The target was a DUF86 domain-containing protein from Cyanobacteriota.

Target sequence: MTAIDDFTRLKHIADACQEALDFIKGITRQELENDRMLSLALVKELEIIGEATNHISSELKNRHPDVSWQDMIGMRNRLVHVYFGINYDIVWQTITENLPILLAQINDILKLDFPQNKSL

Starting antibody Fv, numbered sequentially along each chain: VH: EVQLVQSGAEVKKPGSSVKVSCKASGYTNGIYMDSWVRQAPGQGLEWMGVIFPYVSFLNYAQKFQGRVTITADESTSTAYMELSSLRSEDTAVYYCARIIYGKTTPTFYWGQGTLVTVSS VL: NFMLTQPHSVSESPGKTVTISCTRSSGSIGSHNVQWYQQRPGSAPTTVIYENNKRPSGVPDRFSGSIDSSSNSASLTISGLKTEDEADYYCQSEDDISNTAVFGGGTKLTVL

Backbone model:
Amino acid sequence: MTAIDDFTRLKHIADACQEALDFIKGITRQELENDRMLSLALVKELEIIGEATNHISSELKNRHPDVSWQDMIGMRNRLVHVYFGINYDIVWQTITENLPILLAQINDILKLDFPQNKSL
Amino acid sequence: EVQLVQSGAEVKKPGSSVKVSCKASGYTNGIYMDSWVRQAPGQGLEWMGVIFPYVSFLNYAQKFQGRVTITADESTSTAYMELSSLRSEDTAVYYCARIIYGKTTPTFYWGQGTLVTVSS
Amino acid sequence: NFMLTQPHSVSESPGKTVTISCTRSSGSIGSHNVQWYQQRPGSAPTTVIYENNKRPSGVPDRFSGSIDSSSNSASLTISGLKTEDEADYYCQSEDDISNTAVFGGGTKLTVL
């Protein structure tokens, strides 16, 4: 896995985190459950984060052990009830409680490990 | 409206495999999840597994793990279930069940069923 | 790894109300969504209740679902019984640890 691949994956994670946070701005937990298009969009953002995280190199993950990499990889399986769709409590908890922390951590990694690209 | 059409009945020998298809008739756009359920003669419903392509989710009942493979072709709105190493107790009607999202409430469809007879 | 137990059969007269129970053997019934399916003889199942108490479009409002945490059970209630309601009824729930679904054994409803 090249350094360019890790950089691209980190950018995807950061973009998806920010977009999910923007989507729920001003939204209540009840409003999330009542808006199926929003819920599906947020589930897709979380799947994007998990997939991109899965493809981050082990070397980079080992340099930043404070990030909960395995929790982000496993998130997709927790979001979906087997037969009838979205786990709204897990979606809500992940977006409101976990993504702000992850976004800050990813931005720090981008500054520390890829300083030549920090302007964009 | 949407109808799920399954492939025709099959007669199989023990030790062989069967692959059942499930295709939506008519043209639809939508996010969907497919479950596979079987029913042995005179018996109740038994869940086999689920696929949700939108978030790359796939899971199987433990009883069928290692013998069942569920796949989807999103371009044709078709799901497949393959069961290998067939035994006489696998004689059953196999159903696909689809949930279609993208509205405020989901819609639910069941295929007509596919009889698979395993005779020794 | 849990079971959903339903009565084998229930019967009631047209116009009356019937309740079919679905008891979960381990874990809380209220922590997982319960679905209900109707299967008329010779036909594929259809979904009549999802997410504990919601009806798909086209299902009459005389079908209702409920959860009773004290008995660890779900119930399907059919009021104003009609002869076309004669069918097998299955409950279904899931195990969120293994992400698998489990069906109850089914209940034959006879409308006499």
């Amino acid at each position: 896995m090249t350094a360019i691949d890790d950089f691209t994956r980190l950018k995807h994670i950061a973009d998806a985190c920010q977009e999910a946070l923007d989507f729920i701005k001003g939204i209540t937990r009840q409003e999330l459950e009542n808006d199926r298009m929003l819920s599906l969009a947020l589930v897709k953002e979380l799947e994007i984060i998990g997939e991109a995280t899965n493809h981050i190199s082990s070397e980079l993950k080992n340099r930043h052990p404070d990030v909960s990499w395995q929790d982000m990889i496993g998130m997709r399986n927790r979001l979906v009830h087997v037969y009838f769709g979205i786990n709204y409590d897990i979606v809500w908890q992940t977006i409101t409680e976990n993504l702000p922390i992850l976004l800050a951590q990813i931005n720090d990694i981008l500054k520390l490990d890829f300083p030549q690209n920090k302007s964009l | 409206e949407v109808q799920l059409v399954q492939s025709g009945a099959e007669v199989k020998k023990p030790g062989s495999s069967v692959k059942v298809s499930c295709k939506a008739s008519g043209y639809t756009n939508g996010i969907y999840m497919d479950s596979w359920v079987r029913q042995a003669p005179g018996q109740g419903l038994e869940w086999m597994g689920v696929i949700f392509p939108y978030v790359s989710f796939l899971n199987y009942a433990q009883k069928f793990q290692g013998r069942v493979t569920i796949t989807a072709d999103e371009s044709t709105s078709t799901a497949y279930m393959e069961l290998s190493s067939l035994r006489s107790e696998d004689t059953a009607v196999y159903y696909c069940a689809r949930i279609i999202y993208g509205k405020t409430t989901p819609t639910f469809y069941w295929g007509q069923g596919t009889l698979v007879t395993v005779s020794s | 790894n849990f079971m959903l137990t339903q009565p084998h059969s229930v019967s009631e007269s047209p116009g009356k109300t019937v309740t079919i129970s679905c008891t979960r053997s381990s874990g809380s019934i209220g922590s997982h969504n319960v679905q209900w399916y109707q299967q008329r003889p010779g036909s594929a199942p259809t979904t009549v209740i999802y997410e504990n108490n919601k009806r798909p479009s086209g299902v009459p409002d005389r079908f209702s679902g409920s959860i009773d945490s004290s008995s660890n059970s779900a119930s399907l209630t059919i009021s104003g019984l009609k002869t076309e309601d004669e069918a097998d009824y299955y409950c279904q729930s899931e195990d969120d640890i293994s992400n698998t679904a489990v069906f109850g054994g089914g209940t034959k409803l006879t409308v006499l």

All structures and outcomes here were computed, and no affinity was measured.

## Variant 1

Heavy V to I at position 55, with light N to K at position 99, was predicted to favor complex formation, and this became the reference. The larger heavy I55 kept target E47 and traded target V43 for R76. Light K99 lost a hydrogen bond to the target N77 backbone but lay against target V82. Light K54 also gained a salt bridge to target E33. Either substitution could have been responsible.

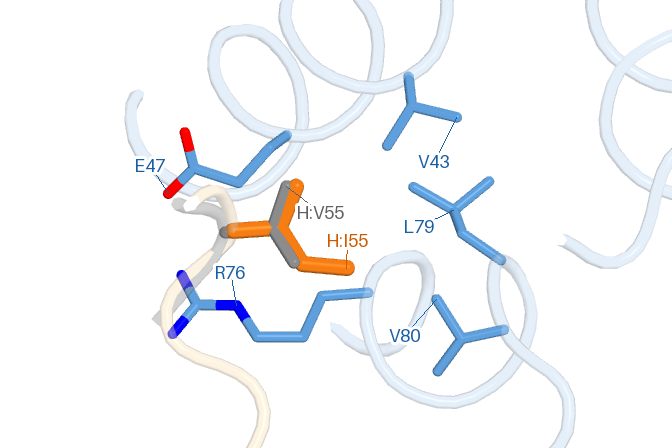
Heavy V to I at position 55 near target V43, E47 and R76, with the old side chain gray, the new orange and the target blue. The close-ups each come from a single predicted structure, whose polar contacts are dashed; the description keeps to bonds found in a majority of the models.

## Variant 2

The short version for heavy M to L at position 33 and I to V at 55, plus light K to N at 99: worse predicted binding. The reversions restored their earlier contacts, while heavy L33 only grazed target V80, where methionine had packed. Light N99 even added a hydrogen bond to target H81, so more polar contacts did not guarantee improvement.

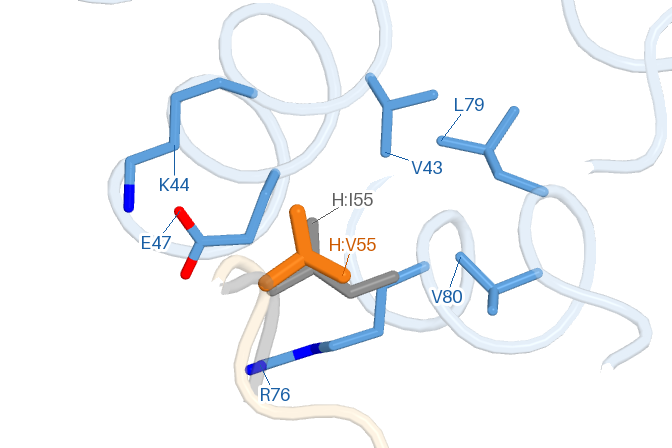
Heavy I to V at position 55 near target V43, E47 and R76.

## Variant 3

Relative to the reference, heavy Y to H at position 54, F to I at 57 and Y to F at 101 were predicted to bind worse. Heavy Y54 had rested against target L40 and K44 and hydrogen-bonded to the L40 backbone. Histidine may have lacked the reach, but no reliable structure emerged to check this.

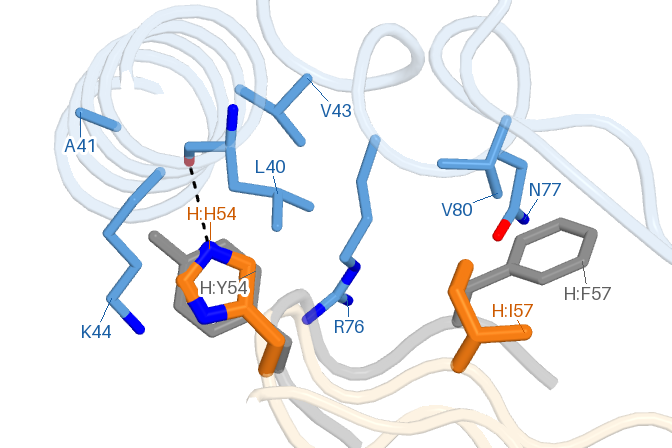
Heavy Y to H at position 54 and F to I at 57 near target L40, K44 and V80.

## Variant 4

If I had to sum up the prediction for heavy Y to L at position 54 and Y to V at 101, plus light A to Y at 101, it'd be much worse. Both heavy tyrosines had covered target L40, and light A101 had sat beside target V82. Lost aromatic surface or new crowding were plausible causes, though the geometry was uncertain.

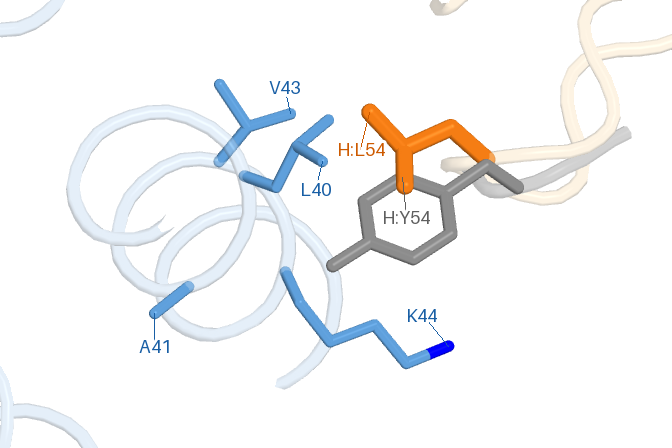
Heavy Y to L at position 54 near target L40 and K44.

## Variant 5

Predicted consequence of heavy M to I at position 33, with light Q to F at 35 and E to N at 94: weakened binding. Heavy I33 shifted from target V80 to G85, and light F35 met target F84. Light N94 touched target Y83 but lost glutamate's hydrogen bonds to target H81 and the V82 backbone, which the new packing perhaps could not repay.

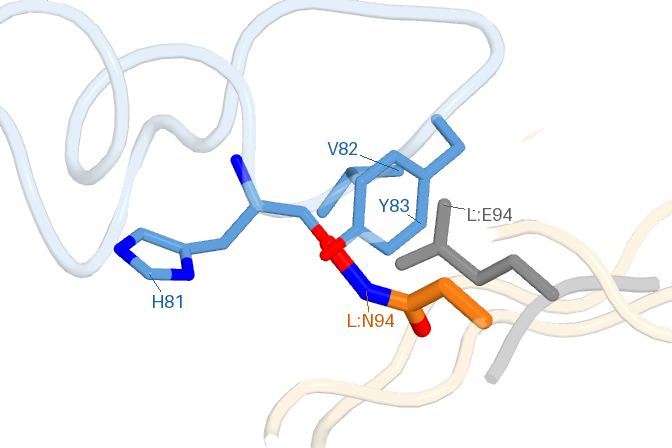
Light E to N at position 94 near target H81, V82 and Y83.

## Variant 6

Heavy F to R at position 57 and K to W at 103, plus light A to F at 101, were predicted to disfavor complex formation strongly. The antibody could not be placed reliably. Arginine put charge where heavy F57 had met target N77 and V80, and the new rings may have been too bulky beside target M37 and V82.

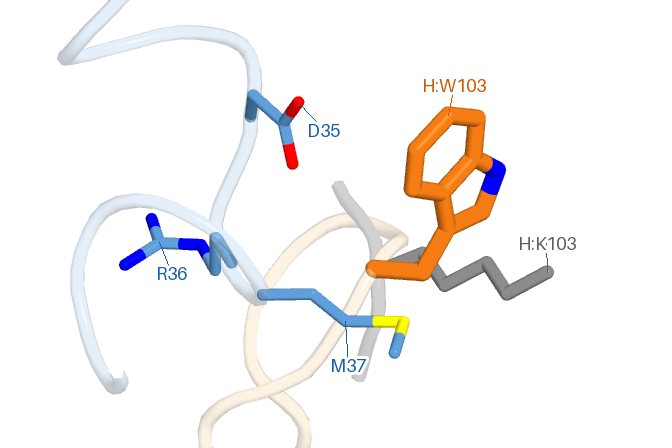
Heavy K to W at position 103, overlaid on the reference pose, near target R36 and M37.

## Variant 7

The short version for heavy T to Y at position 105, with light K to I at 99 and A to I at 101: much worse modelled binding. Heavy T105 had skimmed target R36, and both light residues had bordered target V82. Branched isoleucines might have fitted poorly there, but there was no dependable structure.

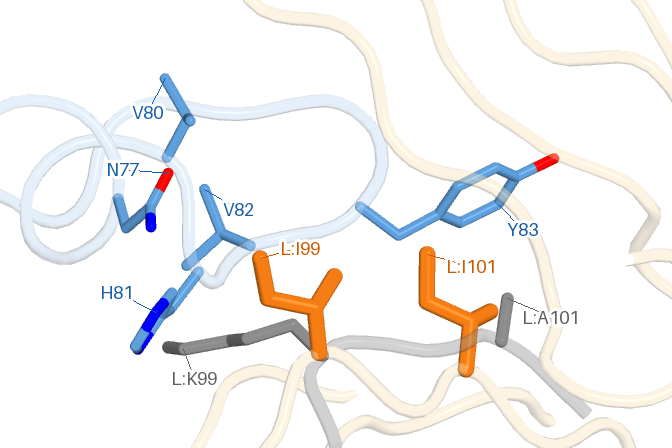
Light K to I at position 99 and A to I at 101 near target N77 and V82.

## Variant 8

Against the reference, heavy V to W at position 50 and Y to G at 54, plus light T to S at 100, were expected to bind far worse. The pose was unresolved. Glycine removed the ring lying on target L40 and K44, while tryptophan may have overfilled valine's place against target V82. Light T100 had made little contact.

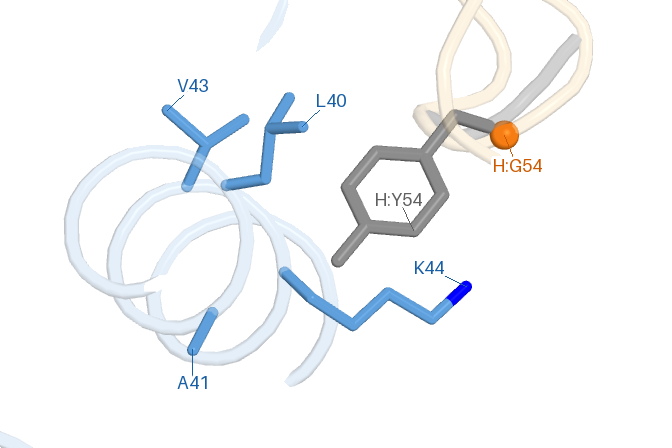
Heavy Y to G at position 54, overlaid on the reference pose, near target L40 and K44.

## Variant 9

Summing up heavy S to V at position 35, V to E at 50 and Y to A at 54, the prediction was far worse. No convincing complex emerged. Heavy S35 had only brushed target Y83, but alanine removed the ring from target L40, and glutamate risked burying a charge against nonpolar target V82.

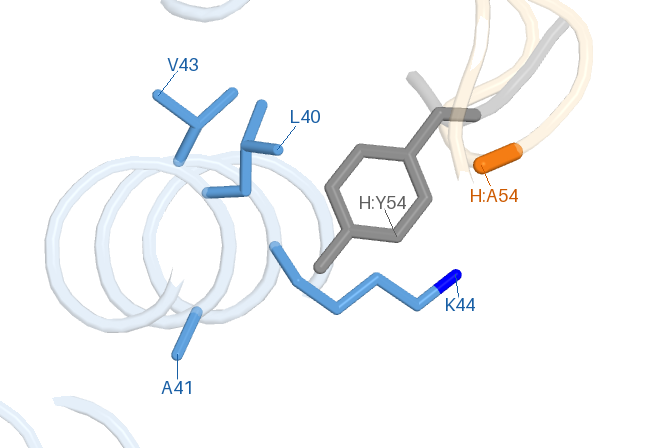
Heavy Y to A at position 54 near target L40 and K44.

## Variant 10

Expected consequence of heavy Y to N at position 54 and Y to F at 101, plus light E to R at 94: greatly weakened binding. The new contacts were unknown, but two sites were at risk. Asparagine offered target L40 little nonpolar surface, and arginine could not accept hydrogen bonds as light E94 could at target H81 and V82.

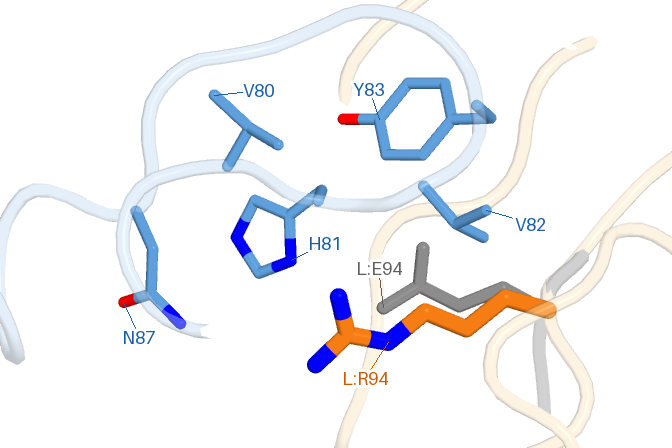
Light E to R at position 94, overlaid on the reference pose, near target H81 and V82.

## Variant 11

Heavy I to P at position 31, Y to F at 54 and K to R at 103 were predicted to disfavor complex formation. Heavy P31 and F54 both still met target L40, but phenylalanine lacked the hydroxyl that had bonded to its backbone. Heavy R103 kept the backbone bond to target R36 while leaving target M37. Either loss, or proline's rigidity, could have mattered.

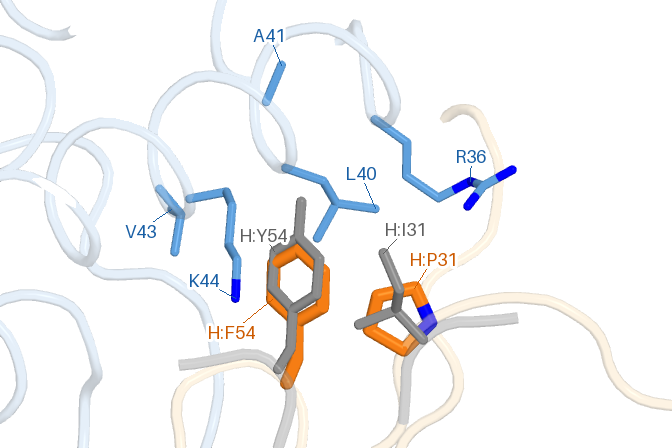
Heavy Y to F at position 54 and I to P at 31 near target L40, V43 and K44.

## Variant 12

The short version for heavy S to F at position 56 and N to F at 59, plus light E to R at 94: far worse predicted binding. Neither heavy residue had contributed much contact. I suspected the charge reversal beside target H81 and V82, although without a trustworthy structure I could not exclude crowding by the rings.

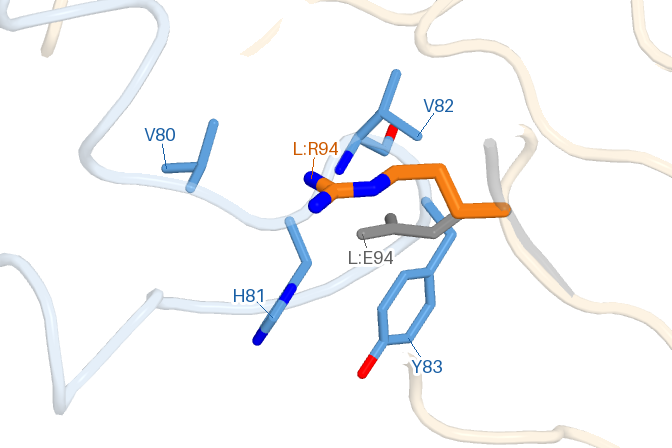
Light E to R at position 94, overlaid on the reference pose, near target H81, V82 and Y83.

## Variant 13

Relative to the reference, heavy T to A at position 104 and T to S at 105 were predicted to bind about the same, and neither was kept. Heavy positions 104 to 106 lost their contacts with target R36, including a backbone hydrogen bond, while heavy M33 gained target G85. The threonines therefore seemed dispensable.

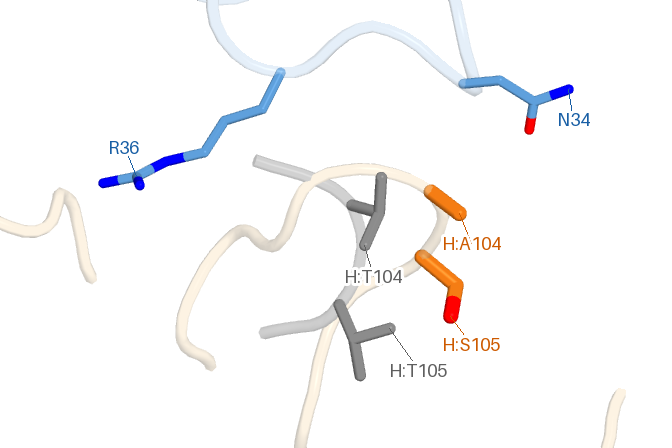
Heavy T to A at position 104 and T to S at 105 near target N34 and R36.

## Variant 14

If I had to sum up the prediction for heavy Y to F at position 101 and P to L at 106, plus light D to E at 96, in a word, it'd be better. All three entered the reference.

Heavy F101 kept target L40 and added target R36 and I86, perhaps because the less polar ring settled more closely. Heavy L106 stayed against target R36, whose hydrogen bond to the heavy T104 backbone moved to heavy G102. Light E96 had no consistent contact, so the heavy loop was the likelier, though unproven, source of the gain.

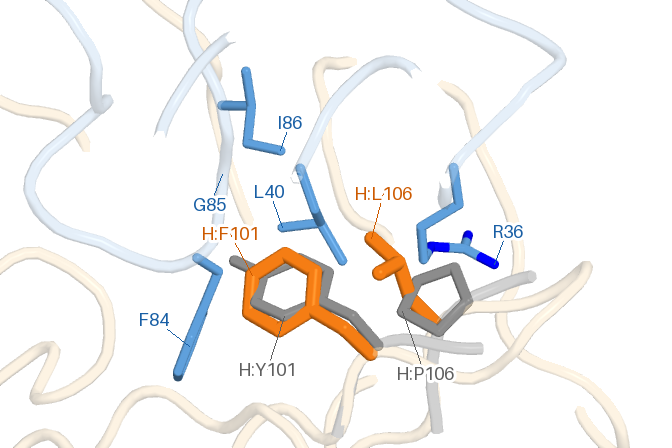
Heavy Y to F at position 101 and P to L at 106 near target R36, L40 and I86.

## Variant 15

Predicted consequence of heavy M to L at position 33, S to K at 56 and F to L at 57: strengthened binding. This became the reference.

Heavy L33 moved from target V80 to Y83 and F84, aromatic partners suited to leucine, and heavy S35 gained a hydrogen bond to target Y83. Heavy K56 lay against the oppositely charged target E47 and bonded through its backbone to target R76. The smaller heavy L57 retained only target V80. Since heavy L33 had also appeared in unsuccessful variant 2, any benefit from it may have depended on its neighbors.

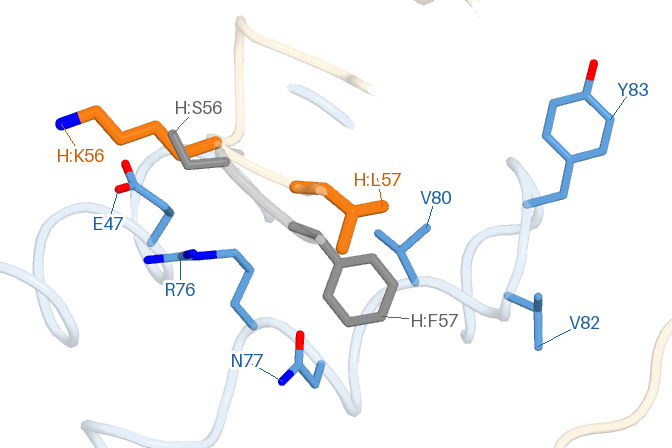
Heavy F to L at position 57 and S to K at 56 near target E47, R76 and V80.

## Variant 16

Heavy K to S at position 56 and G to E at 102, plus light E to G at 96, were expected to disfavor complex formation. Heavy S56 replaced packing against target E47 with a hydrogen bond, and heavy position 102 stayed marginal. Light E96 had by now acquired a hydrogen bond to target H81, which glycine removed. Heavy L33 also lost target F84, so several small losses may have added up.

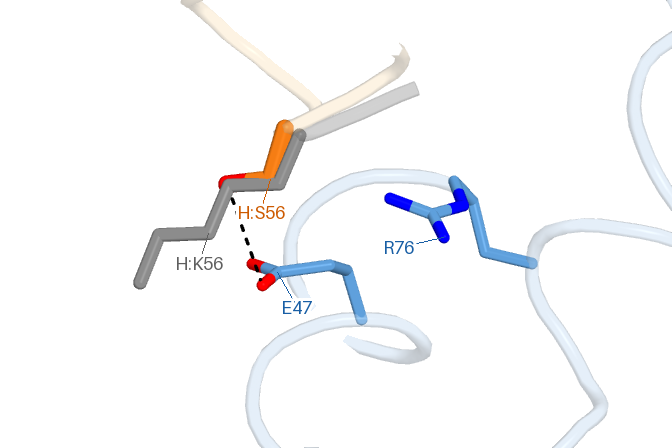
Heavy K to S at position 56 near target E47 and R76.

## Variant 17

The short version for heavy Y to G at position 54, with light E to D at 94 and K to Q at 99: much worse predicted binding. Placement was uncertain. Glycine again removed the ring from target L40 and K44, and aspartate, though still acidic, may have fallen short of the target V82 backbone. Light K99 had been peripheral.

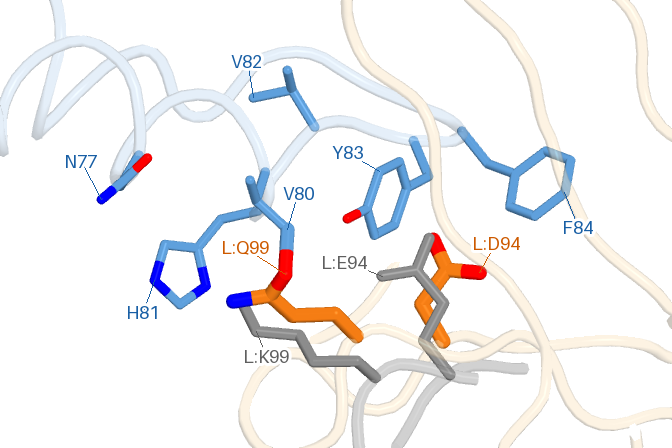
Light E to D at position 94 and K to Q at 99 near target N77, H81 and V82.

## What the predictions favored

Variant 15 was the overall best, carrying the substitutions from variants 1, 14 and 15. Its predicted binding was far better than the starting design's, with moderate confidence in the interface.

Final sequence: VH: EVQLVQSGAEVKKPGSSVKVSCKASGYTNGIYLDSWVRQAPGQGLEWMGVIFPYIKLLNYAQKFQGRVTITADESTSTAYMELSSLRSEDTAVYYCARIIFGKTTLTFYWGQGTLVTVSS VL: NFMLTQPHSVSESPGKTVTISCTRSSGSIGSHNVQWYQQRPGSAPTTVIYENNKRPSGVPDRFSGSIDSSSNSASLTISGLKTEDEADYYCQSEDEISKTAVFGGGTKLTVL

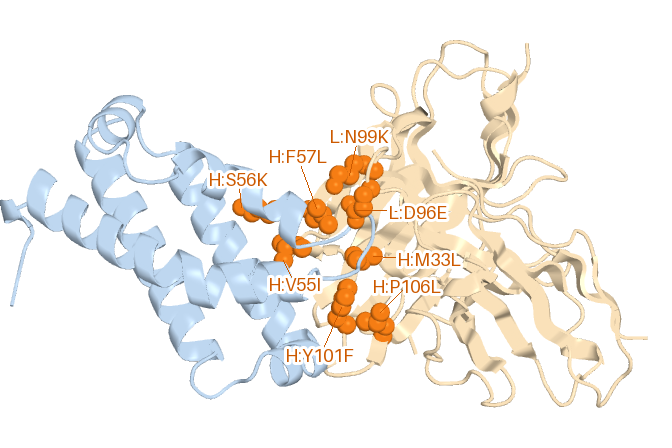
The final complex, with the target pale blue, the binder pale orange and side chains changed from the start as orange spheres.

The predictions favored nonpolar coverage of two target patches. Around target R36, L40 and K44, that meant aromatic heavy Y54 and F101, supported by heavy I31, F52 and L106. Along target V80 to F84, it meant mostly medium-sized aliphatic residues: heavy L33, V50, I55, L57 and I99. Charged side chains completed the interface, with light E94 bonding to the target V82 backbone, light E96 to target H81, and heavy K56 lying beside target E47.

The models argued against replacing heavy Y54 or light E94, enlarging light A101, or putting bulk or charge at heavy V50. Every variant that did so fared worse, although each carried other substitutions, so these were recurring patterns rather than isolated effects.